# Nanobody mutants against holo-[acyl-carrier-protein] synthase

A histidine, able both to pack with its ring and to form hydrogen bonds, sits on a helix at the binding site of our target, holo-[acyl-carrier-protein] synthase from Planctomycetia. The binder is a 116-residue nanobody. All structures and binding effects here are computed, not measured.

Target sequence: MEILGLGTQVMECARVRQLLDEHADAFLRQVYTDREVRFCNAKRQTTEQYTALWAAKEAVFRALGTTWKRGMNWTDVEIFCDPGTPPHATVSGATRELMTARGANHVMLTLAFCRSFATATAIAGRAAGPPVPEDTALDD

Starting nanobody: EVQLVESGGGLVQPGRSLTLSCAASGFDVDENLVGWYRQAPGKQRELVAAIYDEEAFYADSVKGRFTISRDNAKNSIYLQMNSLRPEDTALYYCAAFIPAQYETYWGQGTQVTVSS

Predicted complex (target, then binder):
Amino acid sequence: MEILGLGTQVMECARVRQLLDEHADAFLRQVYTDREVRFCNAKRQTTEQYTALWAAKEAVFRALGTTWKRGMNWTDVEIFCDPGTPPHATVSGATRELMTARGANHVMLTLAFCRSFATATAIAGRAAGPPVPEDTALDD
Amino acid sequence: EVQLVESGGGLVQPGRSLTLSCAASGFDVDENLVGWYRQAPGKQRELVAAIYDEEAFYADSVKGRFTISRDNAKNSIYLQMNSLRPEDTALYYCAAFIPAQYETYWGQGTQVTVSS
């Protein structure tokens, strides 16, 4: 795989706790997909999971050489953390257009958290194998 | 610069109606979470109503009585408050959450007092 970019993000869990307390579901709607919300709400360390997923989305933007900008959605990047497999991301919308324009077709992701912080690191690259799926709705 | 300016508060009798207005600048009300929050004396600030995209959110205590609306051309949001009760007495804030900045921006607040 040819590496085209690297991004990392650290976030305070207390900050996400504050936003949850202030805005409740309205905040979640803005940053997370329904699947991500169901995943995080099923976890004992719920706030830490939300923090980790948001950090992962930002790490992906940074690996693509950008940050969130007007016209992009946080939900363009959806994070999957199934047990027994490495975390991965799907990229859609305007963010996928940027990914393609930079020559990337693959995103690698890792994340971790403790009570106080979550961190994520993403690598954007070009691989000879199958491209990153545009979204999960294409599997017919 | 993000700014939020509330107006429309005042003293009203129980059962009456009041409309709050909030003029926003420095961001677009149709692209961010915007809403109304209130703080009664001795209590924490709580969400009253918010709107994001095409969806509105309401506190249980105000459902059916309060309505949030948005005017994108005027970059403004409104809170129609019907059937007001003494427990609605609070300082009402307009606020916007801007995720790219990890920040909530608050207006100065407008006092609503519901009393006989």

Numbering runs sequentially along each chain, not by an antibody scheme, making that histidine H23. Each mutant is compared with the reference, the best design so far.

1. Could you say whether D to Q at position 28, in CDR1, is favourable for binding? Result: Neutral, by prediction, so the reference stands. D28 forms a salt bridge with target loop residue R70, whereas glutamine finds no lasting partner. That bridge seems dispensable.

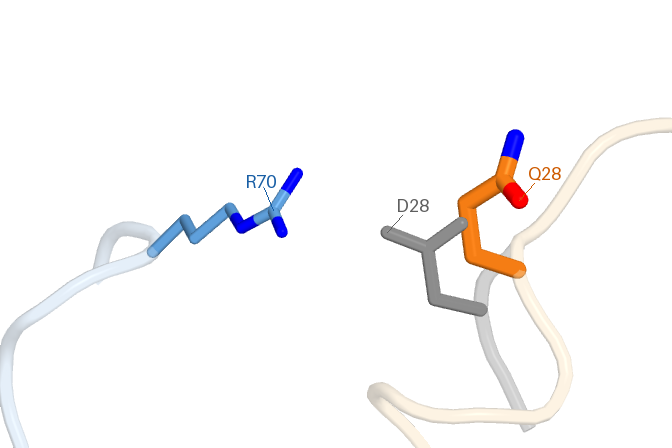
D to Q at position 28 beside target R70, with the old side chain gray, the new one orange and the target blue. Throughout, dashed lines are the polar contacts of just the one model drawn; the text goes by what most predictions agree on, which may be fewer bonds.

2. If Y to Q at position 52, in CDR2, were the only difference, would binding remain the same? Result: No, it is predicted to fall sharply. Y52 rests against target R29 and Q30, while the mutant cannot be placed reliably on the target. The ring may supply a broad surface that glutamine lacks.

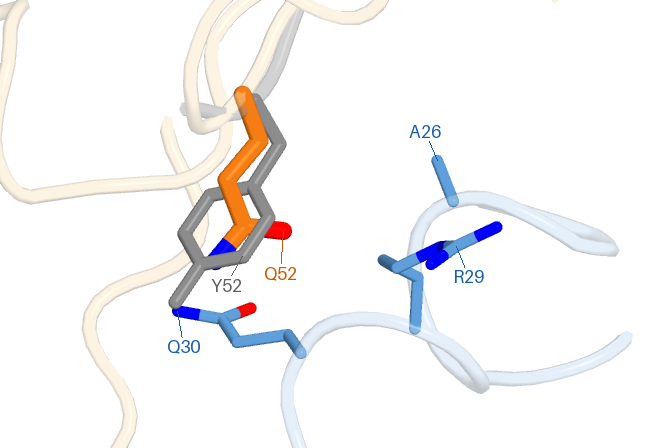
Y to Q at position 52, with target A26, R29 and Q30.

3. What is your verdict on P to N at position 99, in CDR3: a help, a hindrance, or neither? Result: A large predicted hindrance. P99 lies against target Q30 and W74; with asparagine, no dependable binding arrangement emerges. A polar amide plausibly suits this tryptophan surface poorly.

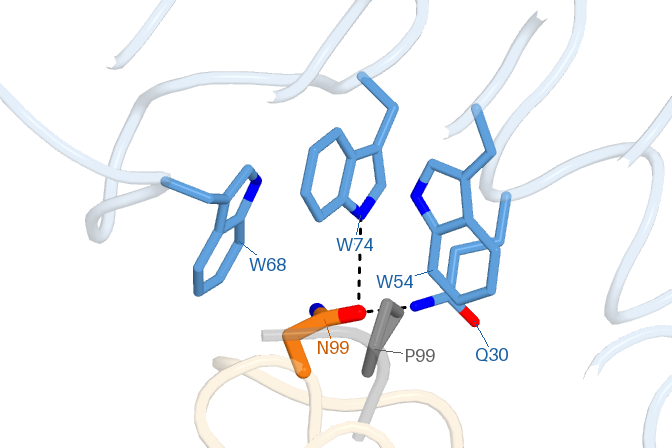
P to N at position 99, with target Q30, W54, W68 and W74.

4. Imagine P to I at position 99 instead. How would affinity compare? Result: Predicted affinity is roughly unchanged, and proline stays. Isoleucine keeps target Q30 and W74 and also reaches W54 and W68. An aliphatic side chain appears acceptable, but extra contacts need not bring a gain.

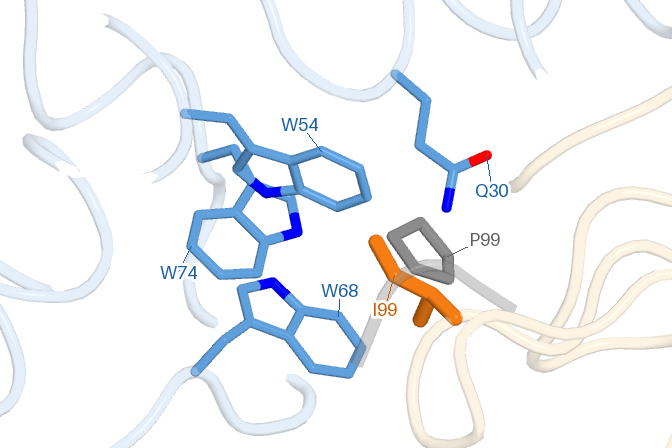
P to I at position 99, with target Q30, W54, W68 and W74.

5. Is P to Y at position 99 a favourable mutation? Result: No, it is computed to be strongly unfavourable. Proline's fit against target Q30 and W74 gives way to an uncertain placement of the binder. Tyrosine may be too bulky or too polar for a space that accepts isoleucine.

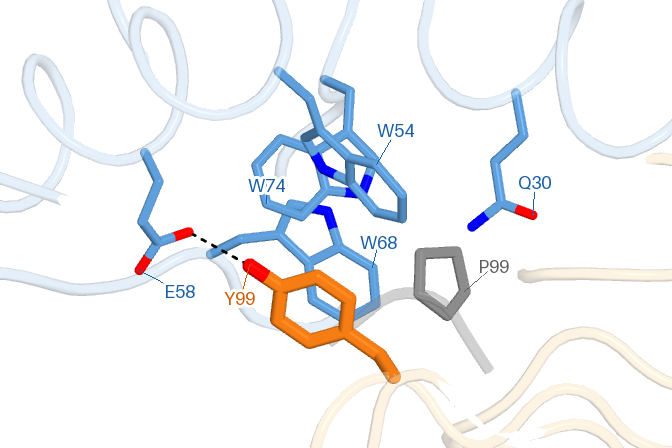
P to Y at position 99, with target Q30, W54, E58, W68 and W74.

6. With only N to S at position 32, in CDR1, would binding stay the same? Result: No, it is expected to decrease. N32 merely grazes target Q30, and the mutant has no trustworthy bound model. So faint a contact does not explain the loss.

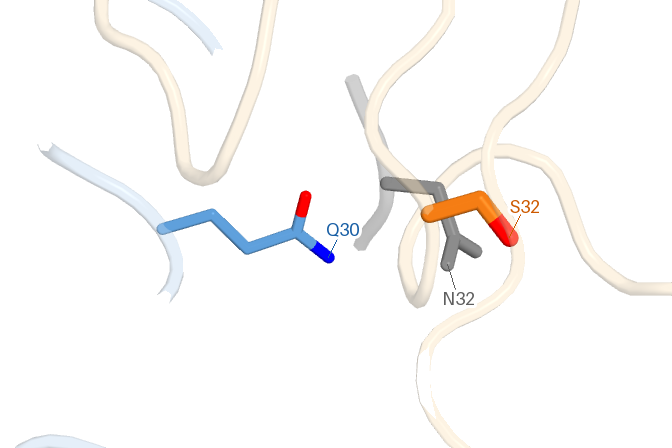
N to S at position 32, with target Q30.

7. Would you call T to N at position 104, in CDR3, a help, a hindrance, or neither? Result: A severe hindrance, as modelled. T104 hydrogen-bonds to target E22 and H23 and also leans on that histidine. The mutant's position on the target is unresolved, but perhaps asparagine cannot match threonine's compact pairing of hydroxyl and methyl groups.

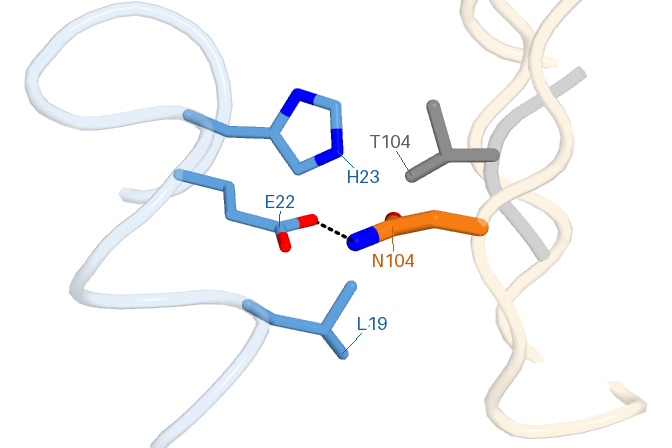
T to N at position 104, with target L19, E22 and H23.

8. Picture a mutant differing only by L to I at position 33, in CDR1. How would its affinity compare? Result: Lower predicted affinity than the reference. L33 nestles against target H23 and A26, while the mutant settles into no convincing complex. These side chains are isomers, so shape probably matters alongside hydrophobicity.

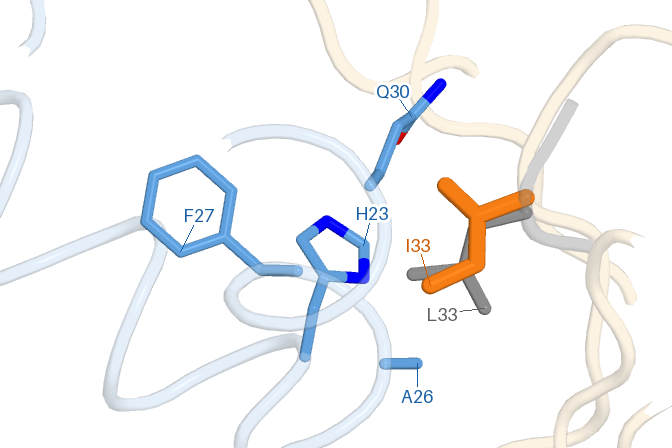
L to I at position 33, with target H23, A26, F27 and Q30.

9. Could you say whether E to Q at position 55, in CDR2, favours binding? Result: It is predicted to be neither favourable nor harmful, and glutamate stays. The salt bridge to target R29 dwindles to a glancing touch, suggesting that this charge pair contributes little.

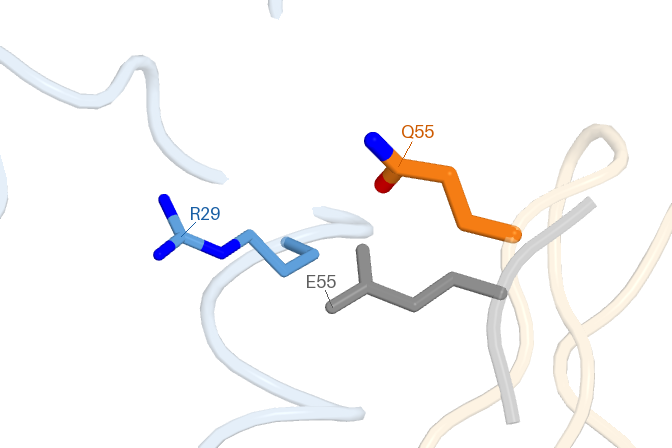
E to Q at position 55, with target R29.

10. If E to V at position 31, in CDR1, were the sole difference, would binding hold steady? Result: No, it is predicted to increase, and this mutant becomes the reference. E31 both lies against target R70 and forms a salt bridge with it. Valine keeps the packing and adds target W68, while binder D30 takes up a bridge to R70. The benefit may come from covering tryptophan while a neighbour supplies the charge.

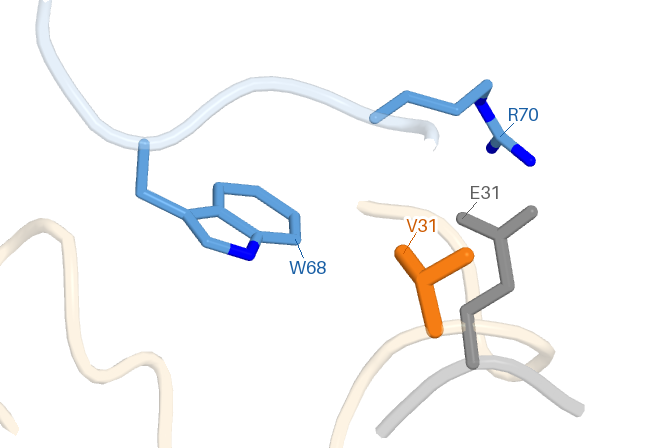
E to V at position 31, with target W68 and R70.

11. Your verdict on P to A at position 99: help, hindrance, or neither? Result: A large predicted help, carried forward with V31. In the reference, proline touches target Q30, W54 and W74. Alanine touches only W74, and binder F57 regains a contact with target D25 seen in the starting design. The position seems to accept aliphatic residues and prefer a small one; releasing proline's backbone constraint may also help the loop settle.

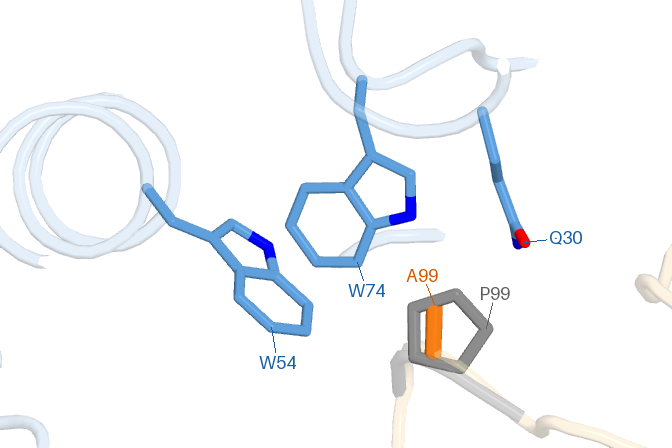
P to A at position 99, with target Q30, W54 and W74.

12. Imagine this reference with V to Y at position 31. How would affinity compare? Result: Computed affinity is lower. Tyrosine meets target W68 and R70 just as valine does, but binder D30 loses its bridge to R70, and binder Y102 loses a hydrogen bond to target E58. The larger ring may nudge other contacts out of line.

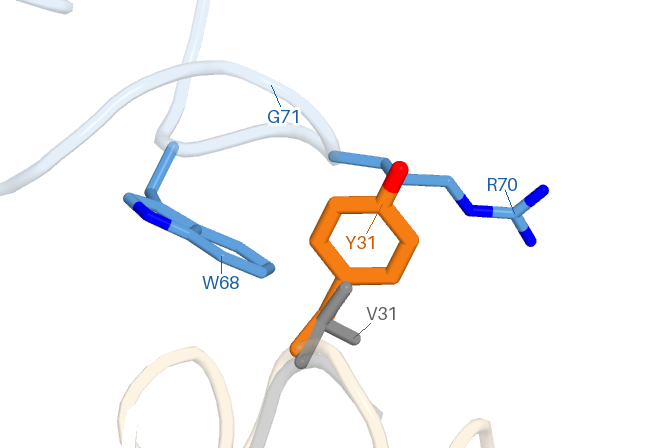
V to Y at position 31, with target W68, R70 and G71.

13. Is L to G at position 33 favourable for binding? Result: No, the prediction is strongly unfavourable. Glycine makes a backbone hydrogen bond to target Q30 but gives up leucine's packing against H23 and A26, and binder F57 parts from target D25. As with isoleucine, leucine's particular fit appears hard to replace.

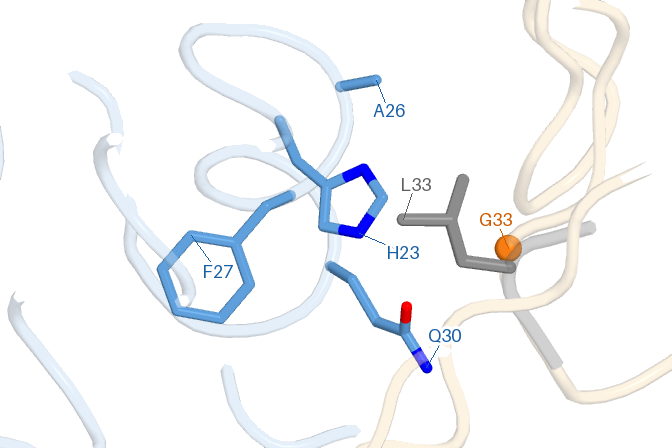
L to G at position 33, with target H23, A26, F27 and Q30.

14. Would binding remain the same with only Y to R at position 52? Result: No, modelled binding decreases. Tyrosine in this reference contacts target Q30, and so does arginine, leaving the loss unexplained by contacts. Taken with the glutamine mutant, it suggests a preference for the aromatic ring over flexible polar chains.

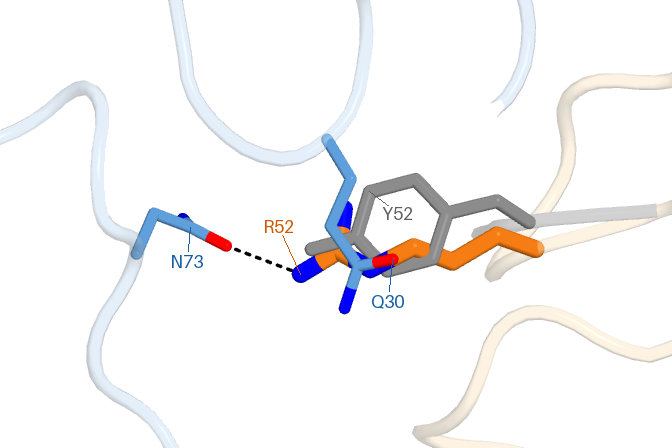
Y to R at position 52, with target Q30 and N73.

15. How would you judge D to Y at position 30, in CDR1: help, hindrance, or neither? Result: A major predicted hindrance. The salt bridge from D30 to target R70 disappears, and tyrosine makes no persistent contact in exchange. With binder E31 already replaced, negative charge here may be particularly useful.

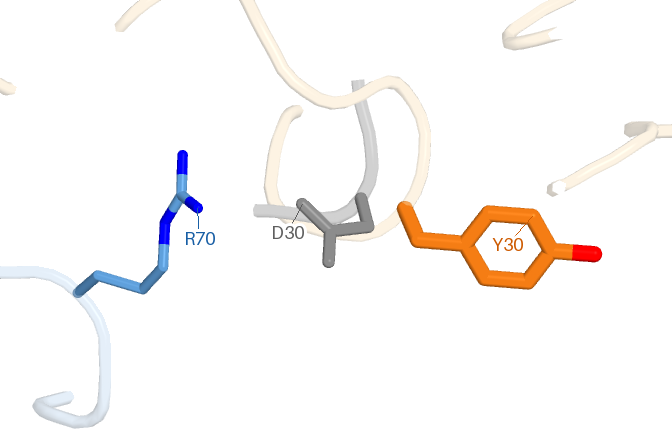
D to Y at position 30, with target R70.

16. Suppose the only difference is F to L at position 97, in CDR3. How would affinity compare? Result: Higher predicted affinity, making this the new reference. F97 touches target L19, H23, F27, Q30 and W54. Leucine keeps L19, H23 and F27, while binder A99 now reaches target W54. A smaller hydrophobic side chain may let CDR3 seat more comfortably.

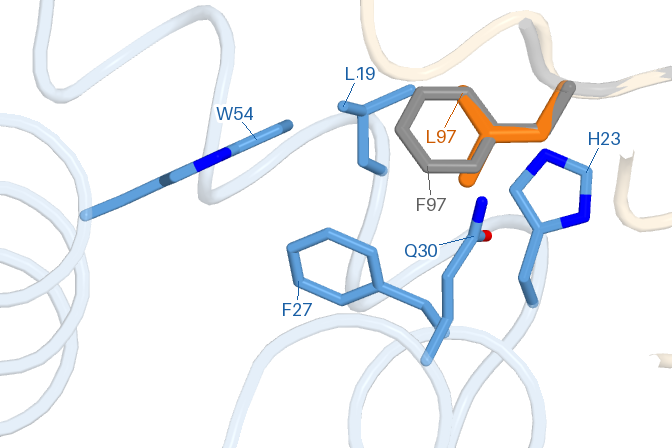
F to L at position 97, with target L19, H23, F27, Q30 and W54.

17. Could you say whether D to W at position 30 is favourable? Result: No, it is predicted to be unfavourable. Like tyrosine, tryptophan forfeits the bridge to target R70 and finds no stable partner. Its penalty is milder despite its greater size, which points to lost charge more than bulk as the shared problem.

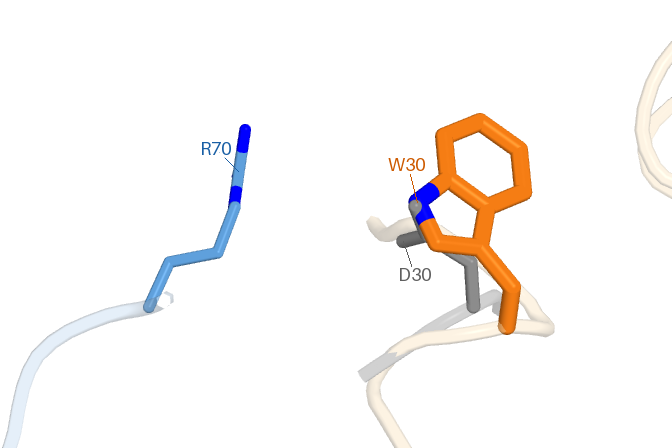
D to W at position 30, with target R70.

The best design overall is mutant 16, which combines E to V at position 31, P to A at position 99 and F to L at position 97. It is predicted to bind far better than the start, and its interface is modelled with confidence.

Final sequence: EVQLVESGGGLVQPGRSLTLSCAASGFDVDVNLVGWYRQAPGKQRELVAAIYDEEAFYADSVKGRFTISRDNAKNSIYLQMNSLRPEDTALYYCAALIAAQYETYWGQGTQVTVSS

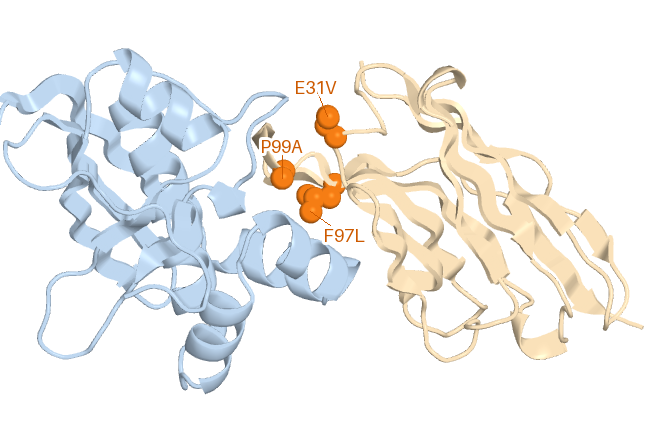
The final complex, with the target pale blue, the binder pale orange and the side chains that differ from the start as orange spheres.

So what does this target want from a binder? Around target H23, the predictions favour leucines at binder positions 33 and 97 and a hydrogen-bonding threonine at 104, with tyrosine at 52 against target Q30. By target W54 and W74, they favour a small, nonpolar alanine at 99. At the target loop bearing W68 and R70, they favour valine at 31 beside a negatively charged aspartate at 30. Binder Y37, F57, Y102 and E103 also line the interface, though no mutant tests them, and the charges at 28 and 55 each appear dispensable in the starting design.

The predictions discourage aromatic rings at binder positions 30, 31 and 99, asparagine at 99 or 104, serine at 32, flexible polar chains at 52, and reshaping or removing the side chain at 33. On this surface they favour a side chain that fits over one that simply touches more.